Q: The target is a polyketide cyclase from Aeromicrobium: MGQPPLESTTRISATPDEVWAAVSDVKAMPRRSPELVGMWLFGKPKVGRRGINLNRRKGFVWPTFSRVVQWKPPANDNGRGVFRFHVWPTNVDWSYEIEPADGGTRLTERRTALPNPSPSVRWTARLALGGADAHDAELCDGMDRTLAAIKSEIENVAQR

The starting nanobody, numbered sequentially, is: QVQLVETGGGLVQPGGSLRLSCAASGFISNAPLIGWARQVPGKGLEWVSYIFLESIIVYQDSVKGRFTISRDNAKSTVYLQMNSLKPEDTAVYYCATHEDDEGTGGFRLSWGQGTQVTVSS

Predicted structure:
């Protein structure tokens, strides 16, 4: 049993499919997440697809690598959706979980730390340390801001 | 499996210049990441500059304006031009590239042996 995940949840006044279109557009994530400079997949999204992220904290910029581990559009499951990806070398999963809710859609962002990687990865893991020491409260705050940005973006378009 | 060989390090006075070269044994123009990291004495390993997704160039703030990364795809070689060198640039400089590896789930960096740069009067 791993550590409890960090999570943040918001309600968005939009359909599950509209929320999915926003969260599955990985190239849009940098404008929503304060520490993300860029996010790219090496091709069409599917389970197993690899990608790369560019991160910034203070004066340090570093890449991380990703692999899609769940890609479940809500159109295929009664409005329930999941986009999950594993990030190396930090050895964490990030996910966006969608479910229908009265008056819209509930969107949950979740960070799940996996069991420790092998000691041989520790040296290269320092390259991903430009903020890796952040306390859980700082991570949760960043997650809350990301969800708020996504919600605002979707709801501003819907209100026009 | 890509092999990387760094050359061009040496002893230089503050304000001087060096050009590092990284010769790769294979085709690198499509590598998702290739570039330079350094191991600073008494500190850790840190990125310096890299070419990302074939065309996006990143510099750390401490080297921006002084260092220039480039590559010659016909020669499978990556360069780091280092100008206005400072004592804090003293480090072992490593060339690194992403290499696909099923044993790590496709998450592997390959490294050269490193080349020493010493900036001292």
């Amino acid at each position: 049993m791993g550590q409890p995940p960090l999570e943040s949840t918001t309600r968005i006044s939009a359909t599950p499919d509209e929320v999915w279109a926003a969260v599955s557009d990985v190239k849009a994530m940098p404008r929503r997440s304060p520490e993300l400079v860029g996010m790219w997949l090496f091709g069409k999204p599917k389970v197993g697809r690899r990608g790369i992220n560019l991160n910034r904290r203070k004066g340090f910029v570093w890449p991380t690598f990703s692999r899609v581990v769940q890609w479940k559009p809500p159109a295929n499951d009664n409005g329930r959706g999941v986009f999950r990806f594993h990030v190396w070398p930090t050895n964490v999963d990030w996910s966006y979980e969608i479910e229908p809710a009265d008056g819209g859609t509930r969107l949950t962002e979740r960070r799940t730390a996996l069991p420790n990687p092998s000691p041989s990865v520790r040296w290269t893991a320092r390259l991903a340390l430009g903020g890796a020491d952040a306390h859980d409260a700082e991570l949760c705050d960043g997650m809350d801001r990301t969800l708020a940005a996504i919600k605002s973006e979707i709801e501003n378009v819907a209100q026009r | 499996q890509v092999q990387l060989v760094e050359t061009g390090g040496g002893l230089v006075q503050p304000g001087g210049s060096l050009r590092l070269s990284c010769a790769a044994s294979g085709f690198i123009s499509n590598a998702p990441l290739i570039g330079w990291a350094r191991q600073v004495p008494g500190k850790g390993l840190e990125w310096v500059s890299y070419i990302f997704l074939e065309s996006i160039i990143v510099y750390q703030d401490s080297v921006k304006g002084r260092f220039t990364i480039s590559r010659d795809n016909a020669k499978s070689t990556v360069y780091l031009q280092m100008n206005s060198l400072k004592p804090e640039d003293t480090a072992v400089y490593y060339c690194a590239t992403h290499e696909d590896d099923e044993g790590t789930g496709g998450f592997r960096l390959s490294w050269g042996q490193g080349t020493q740069v010493t900036v001292s009067s």

A: All structures and effects on binding here are predicted, not measured.

Q: What does glutamine in place of the binder's Phe52 do? This CDR2 ring packs against target Trp40, Ile52, Leu54 and Pro63.

A: It is computed to be strongly unfavorable. No reliable binding pose emerges, probably because a polar amide suits this hydrophobic patch poorly.

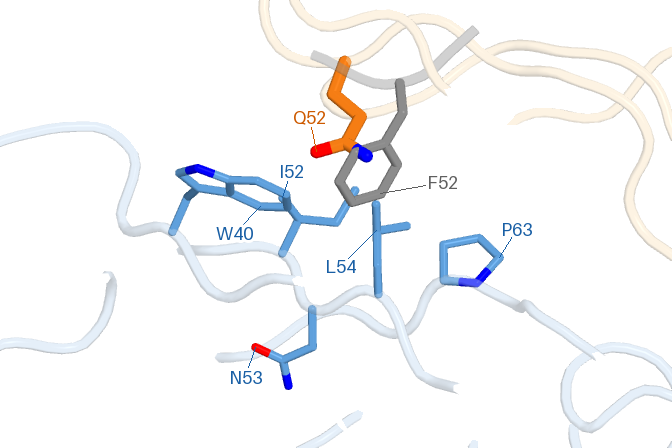
Glutamine (orange) in place of Phe52 (gray), with target residues including Trp40, Ile52 and Leu54 in blue. Each close-up shows one of several predicted models, with close polar atoms joined by dashes; a bond that most other predictions lack is treated as absent in the text.

Q: Take valine in place of Pro32, isoleucine in place of Phe52, valine in place of His98 and aspartate in place of Glu102. Pro32, in CDR1, touches target Phe42; in CDR3, His98 touches target Phe65 and Glu102 has no steady partner.

A: This mutant is computed to be favorable and becomes the working design. Val32 meets target Phe65, Val98 meets Phe65 and Trp88, and Asp102 forms a salt bridge with Arg50. The binder's Ile52 keeps target Ile52 and Leu54. Hydrophobic packing and charge pairing may both help, but their shares cannot be separated.

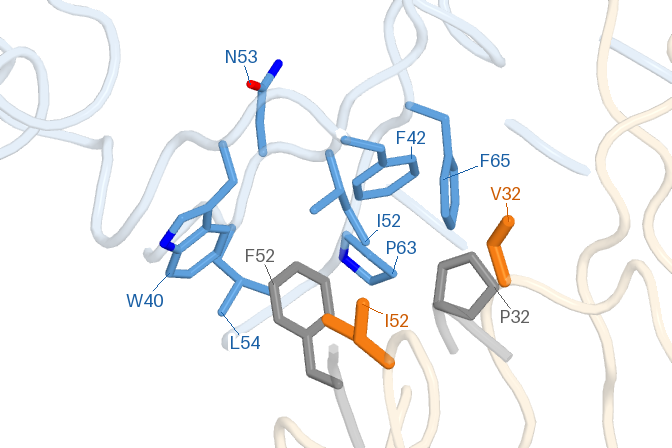
Isoleucine in place of Phe52 and valine in place of Pro32, near target Phe42, Ile52, Leu54 and Phe65.

Q: And tryptophan in place of Tyr50, with glutamate in place of Gly103? Tyr50, in CDR2, rests on target Leu54 and Pro63 and hydrogen-bonds to Val61's backbone; Gly103 makes no lasting contact.

A: The pair is computed to be favorable, and both join the working design. Trp50 spreads across target Leu54, Val61, Trp62 and Pro63, while the binder's Gln60 bonds to Val61's backbone. Glu103 finds no partner, so the broader ring is the likelier cause, though it is not tested alone.

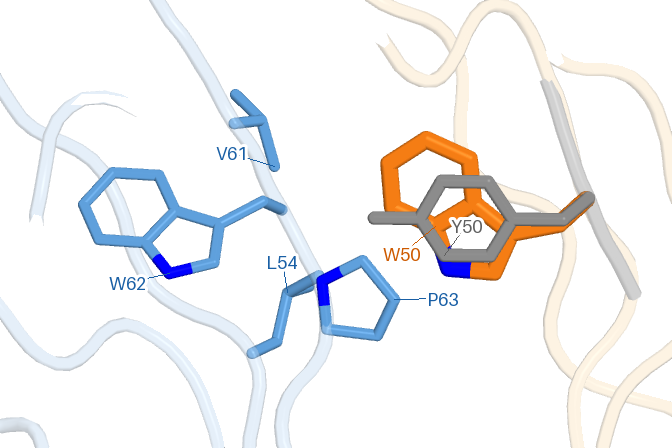
Tryptophan in place of Tyr50, beside target Leu54, Val61, Trp62 and Pro63.

Q: What about phenylalanine in place of Leu33, leucine in place of Val98, glutamate in place of Asp100 and aspartate in place of Gly106? On the target, Leu33 touches Pro63 and Phe65, Val98 touches Phe65 and Trp88, Asp100 pairs with Arg50, and Gly106's backbone bonds to Arg50.

A: Together they are computed to be highly unfavorable, leaving no dependable pose. Every side chain grows, so crowding is plausible.

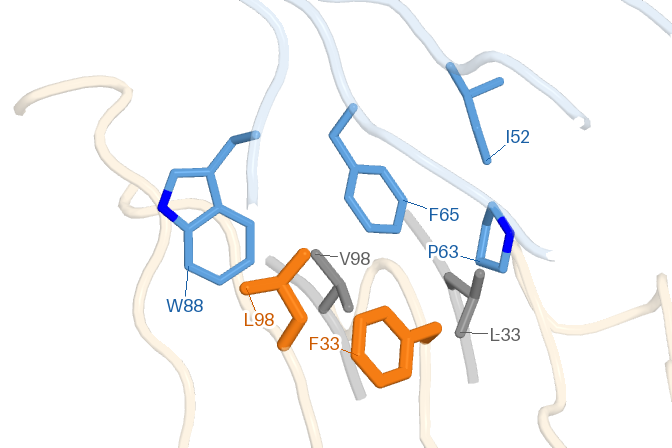
Phenylalanine in place of Leu33 and leucine in place of Val98, near target Pro63, Phe65 and Trp88.

Q: Suppose there is tryptophan in place of Asp100, the partner of target Arg50, and glutamine in place of Gly105, whose backbone bonds to target Arg67.

A: The effect is computed to be about neutral, and the working design stays. Trp100 lies against both arginines, Gln105 only grazes Arg67, and the binder's Asp102 loses its salt bridge. New packing may offset lost polar bonds.

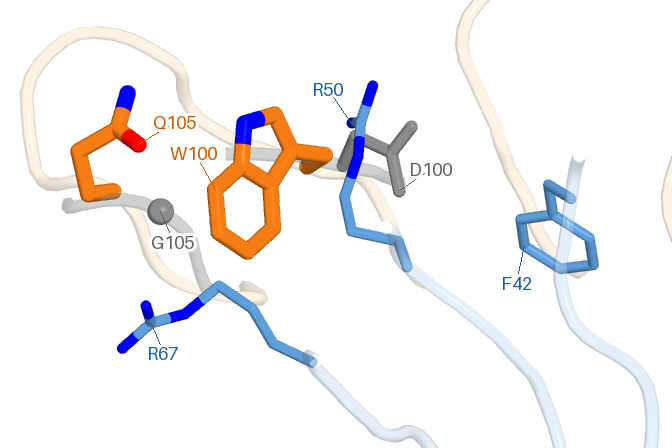
Tryptophan in place of Asp100 and glutamine in place of Gly105, near target Arg50 and Arg67.

Q: How does methionine fare in place of Phe107, a CDR3 ring lying against target Arg50, Phe65, Ser66 and Trp88?

A: That mutation is computed to be unfavorable. Methionine keeps only Phe65 and Trp88, and the backbone bonds from the binder's Asp101 and Gly106 to target Arg50 disappear. The flat ring probably both fills the site and steadies the loop.

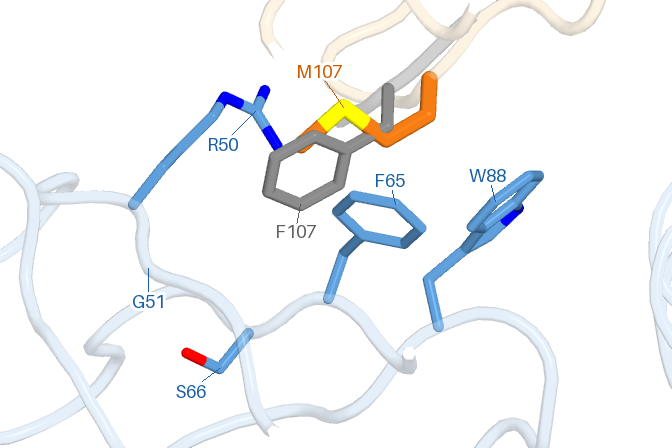
Methionine in place of Phe107, among target Arg50, Phe65, Ser66 and Trp88.

Q: And valine in place of Leu109, which touches target Thr124 from CDR3?

A: Though a small change, it is computed to be very unfavorable. Val109 keeps Thr124 and adds Trp88, but the binder's Val32, Trp50 and Ile56 lose contact with target Phe42, Leu54 and Trp40, respectively. The shorter side chain may shift how the whole nanobody sits.

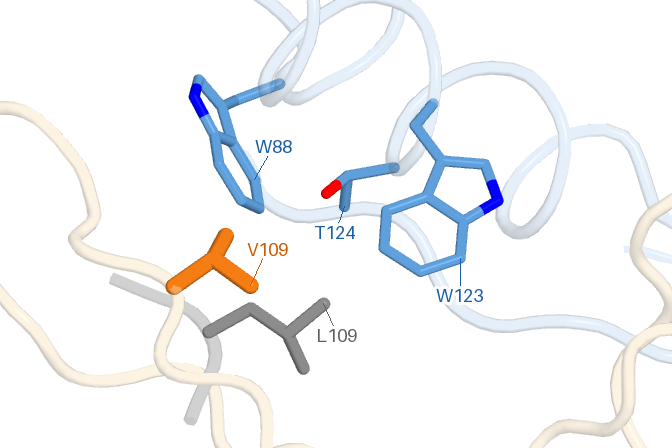
Valine in place of Leu109, near target Trp88, Trp123 and Thr124.

Q: Consider threonine in place of Val98, phenylalanine in place of Gly105, serine in place of Gly106 and asparagine in place of Leu109. Val98 and Leu109 pack against the target, and the glycine backbones bond to its Arg67 and Arg50.

A: The combination is computed to be severely unfavorable, with no trustworthy pose. Polar groups at packing positions could be responsible, as could lost glycine flexibility.

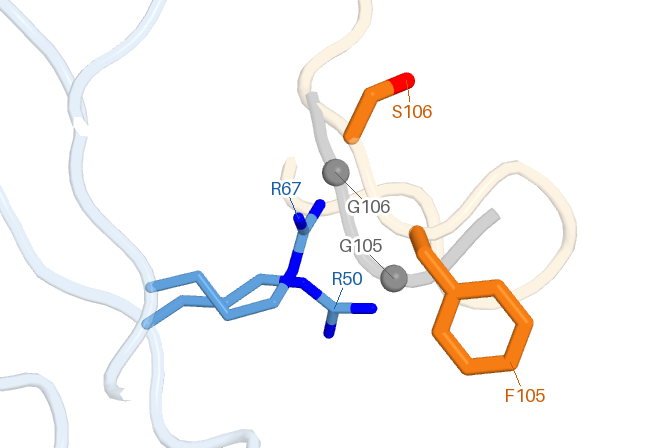
Phenylalanine in place of Gly105 and serine in place of Gly106, near target Arg50 and Arg67.

Q: What of tryptophan in place of Val98, glutamate in place of Asp100, glutamine in place of Gly106 and tyrosine in place of Phe107? Val98 and Phe107 share target Phe65 and Trp88; Asp100, Gly106 and Phe107 contact its Arg50.

A: This set is computed to be strongly unfavorable. No convincing complex forms, perhaps because CDR3 cannot accommodate so much added bulk.

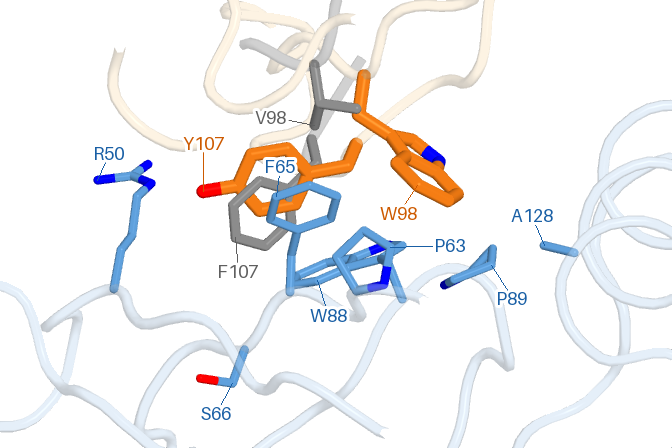
Tyrosine in place of Phe107 and tryptophan in place of Val98, near target Arg50, Phe65 and Trp88.

Q: What happens with tryptophan in place of Asp102 and glutamine in place of Gly106? Both original residues bond to target Arg50.

A: The mutant is computed to be unfavorable. Trp102 has no stable contact, Gln106 merely brushes Arg50, and the binder's Asp101 loses its backbone bond there. Dismantling this polar network likely explains the decline.

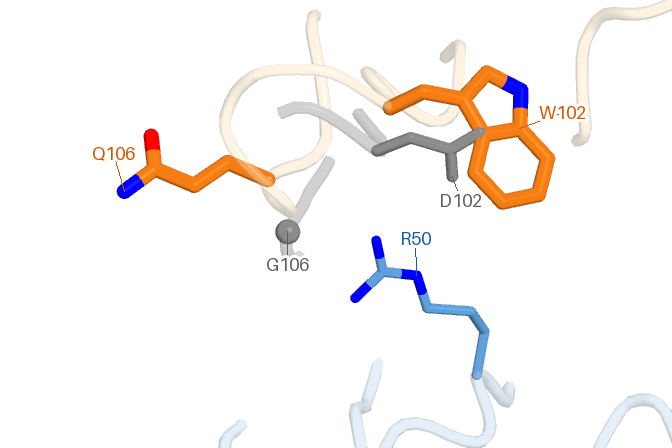
Glutamine in place of Gly106 and tryptophan in place of Asp102, beside target Arg50.

Q: Take tyrosine in place of Trp50, phenylalanine in place of Val98, tyrosine in place of Asp102 and aspartate in place of Gly105. The originals touch, respectively, the target's Leu54 and Val61 to Pro63, Phe65 and Trp88, Arg50, and Arg67.

A: Overall this is computed to be markedly unfavorable. Tyr50 trades packing on target Val61 and Trp62 for a hydrogen bond, Phe98 keeps valine's partners, and Tyr102 rests on Arg50 without a salt bridge. Asp105 pairs with both arginines, yet apparently cannot compensate. The contacts alone do not explain so large a drop.

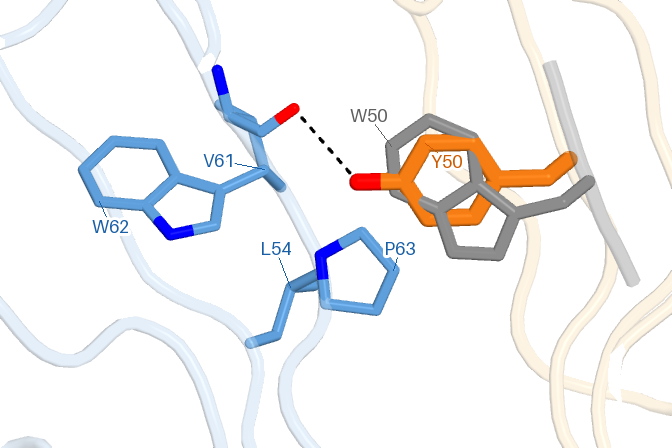
Tyrosine in place of Trp50, beside target Leu54, Val61, Trp62 and Pro63.

Q: And leucine alone in place of Val98, against target Phe65 and Trp88?

A: It is computed to be sharply unfavorable, giving no credible pose. Leucine is also hydrophobic, so shape probably matters. Size alone is a doubtful explanation, since designs with histidine or phenylalanine here still dock.

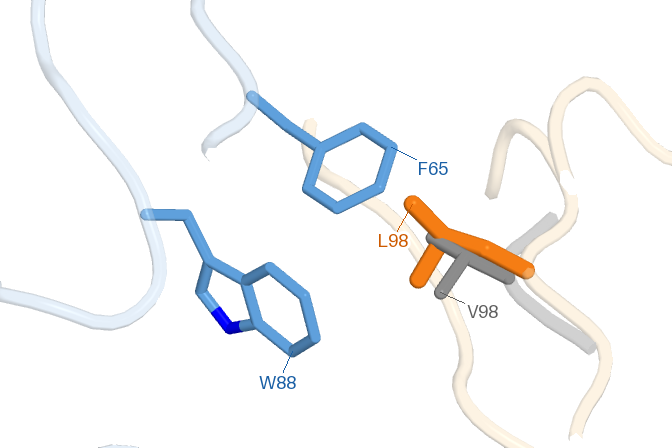
Leucine in place of Val98, overlaid on the earlier design's pose near target Phe65 and Trp88.

Q: What does serine do in place of Leu33, which sits on target Pro63 and Phe65 from CDR1?

A: The change is computed to be very unfavorable. Serine retains Phe65 but loses Pro63, and seems too small and polar to cover this surface.

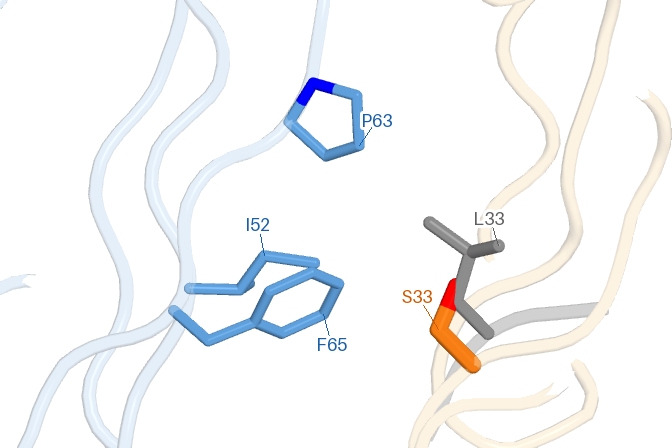
Serine in place of Leu33, near target Ile52, Pro63 and Phe65.

Q: And tyrosine in place of Asp100, which forms a salt bridge with target Arg50?

A: This is computed to be favorable and enters the working design. Tyr100 packs against target Arg50 and Phe42, while the binder's Asp102 keeps its salt bridge. The ring's packing appears to be worth more than another negative charge.

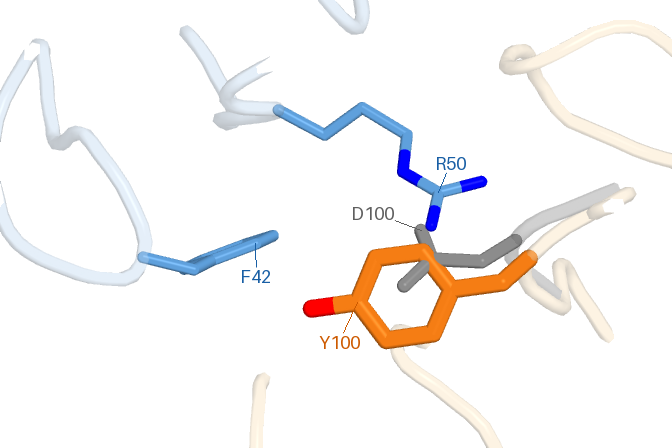
Tyrosine in place of Asp100, beside target Phe42 and Arg50.

Q: What about tryptophan in place of Val98, glycine in place of Tyr100, tyrosine in place of Asp102 and proline in place of Gly105? The originals contact, respectively, the target's Phe65 and Trp88, Phe42 and Arg50, Arg50, and Arg67.

A: The result is computed to be heavily unfavorable, without a reliable pose. Lost packing, lost charge or a distorted loop could each contribute.

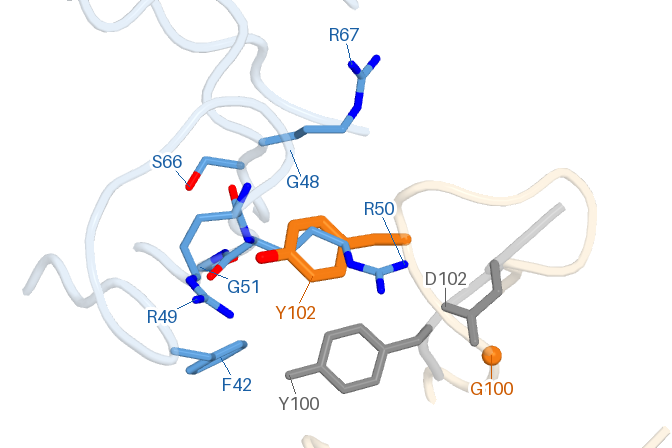
Tyrosine in place of Asp102 and glycine in place of Tyr100, overlaid on the earlier design's pose near target Phe42, Arg50 and Arg67.

Q: Which design is best overall?

A: The one carrying Val32, Trp50, Ile52, Val98, Tyr100, Asp102 and Glu103. Its predicted binding is far better than the starting nanobody's, with moderate confidence in the interface.

Its sequence is: QVQLVETGGGLVQPGGSLRLSCAASGFISNAVLIGWARQVPGKGLEWVSWIILESIIVYQDSVKGRFTISRDNAKSTVYLQMNSLKPEDTAVYYCATVEYDDETGGFRLSWGQGTQVTVSS

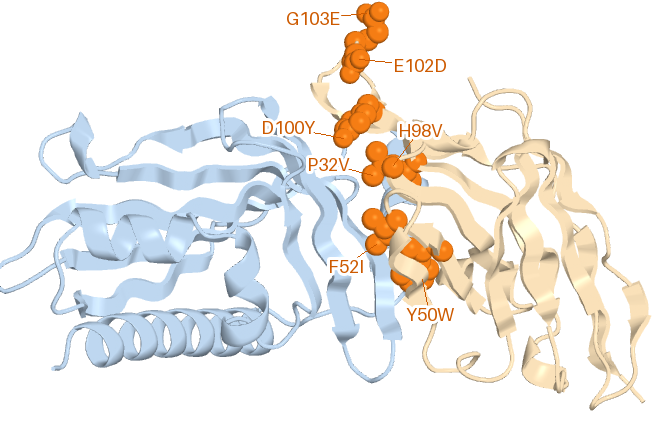
The final complex, with the target pale blue, the binder pale orange and side chains that differ from the start as orange spheres.

Q: What does this target want from a binder?

A: The predictions favor well-fitted hydrophobic side chains over the target's Leu54, Pro63, Phe65 and Trp88: on the binder, Leu33, Trp50, Val98, Phe107 and Leu109, with a nonpolar residue at 52. Around target Arg50 and Arg67, they favor tyrosine at binder position 100, aspartate at 102 and backbone bonds from glycines 105 and 106. Support for Trp50, Asp102 and the glycines comes only from combined mutations.

They argue against small or polar replacements like serine at 33 and glutamine at 52, and against assuming that similar residues are interchangeable: leucine at 98, methionine at 107 and valine at 109 each weaken predicted binding.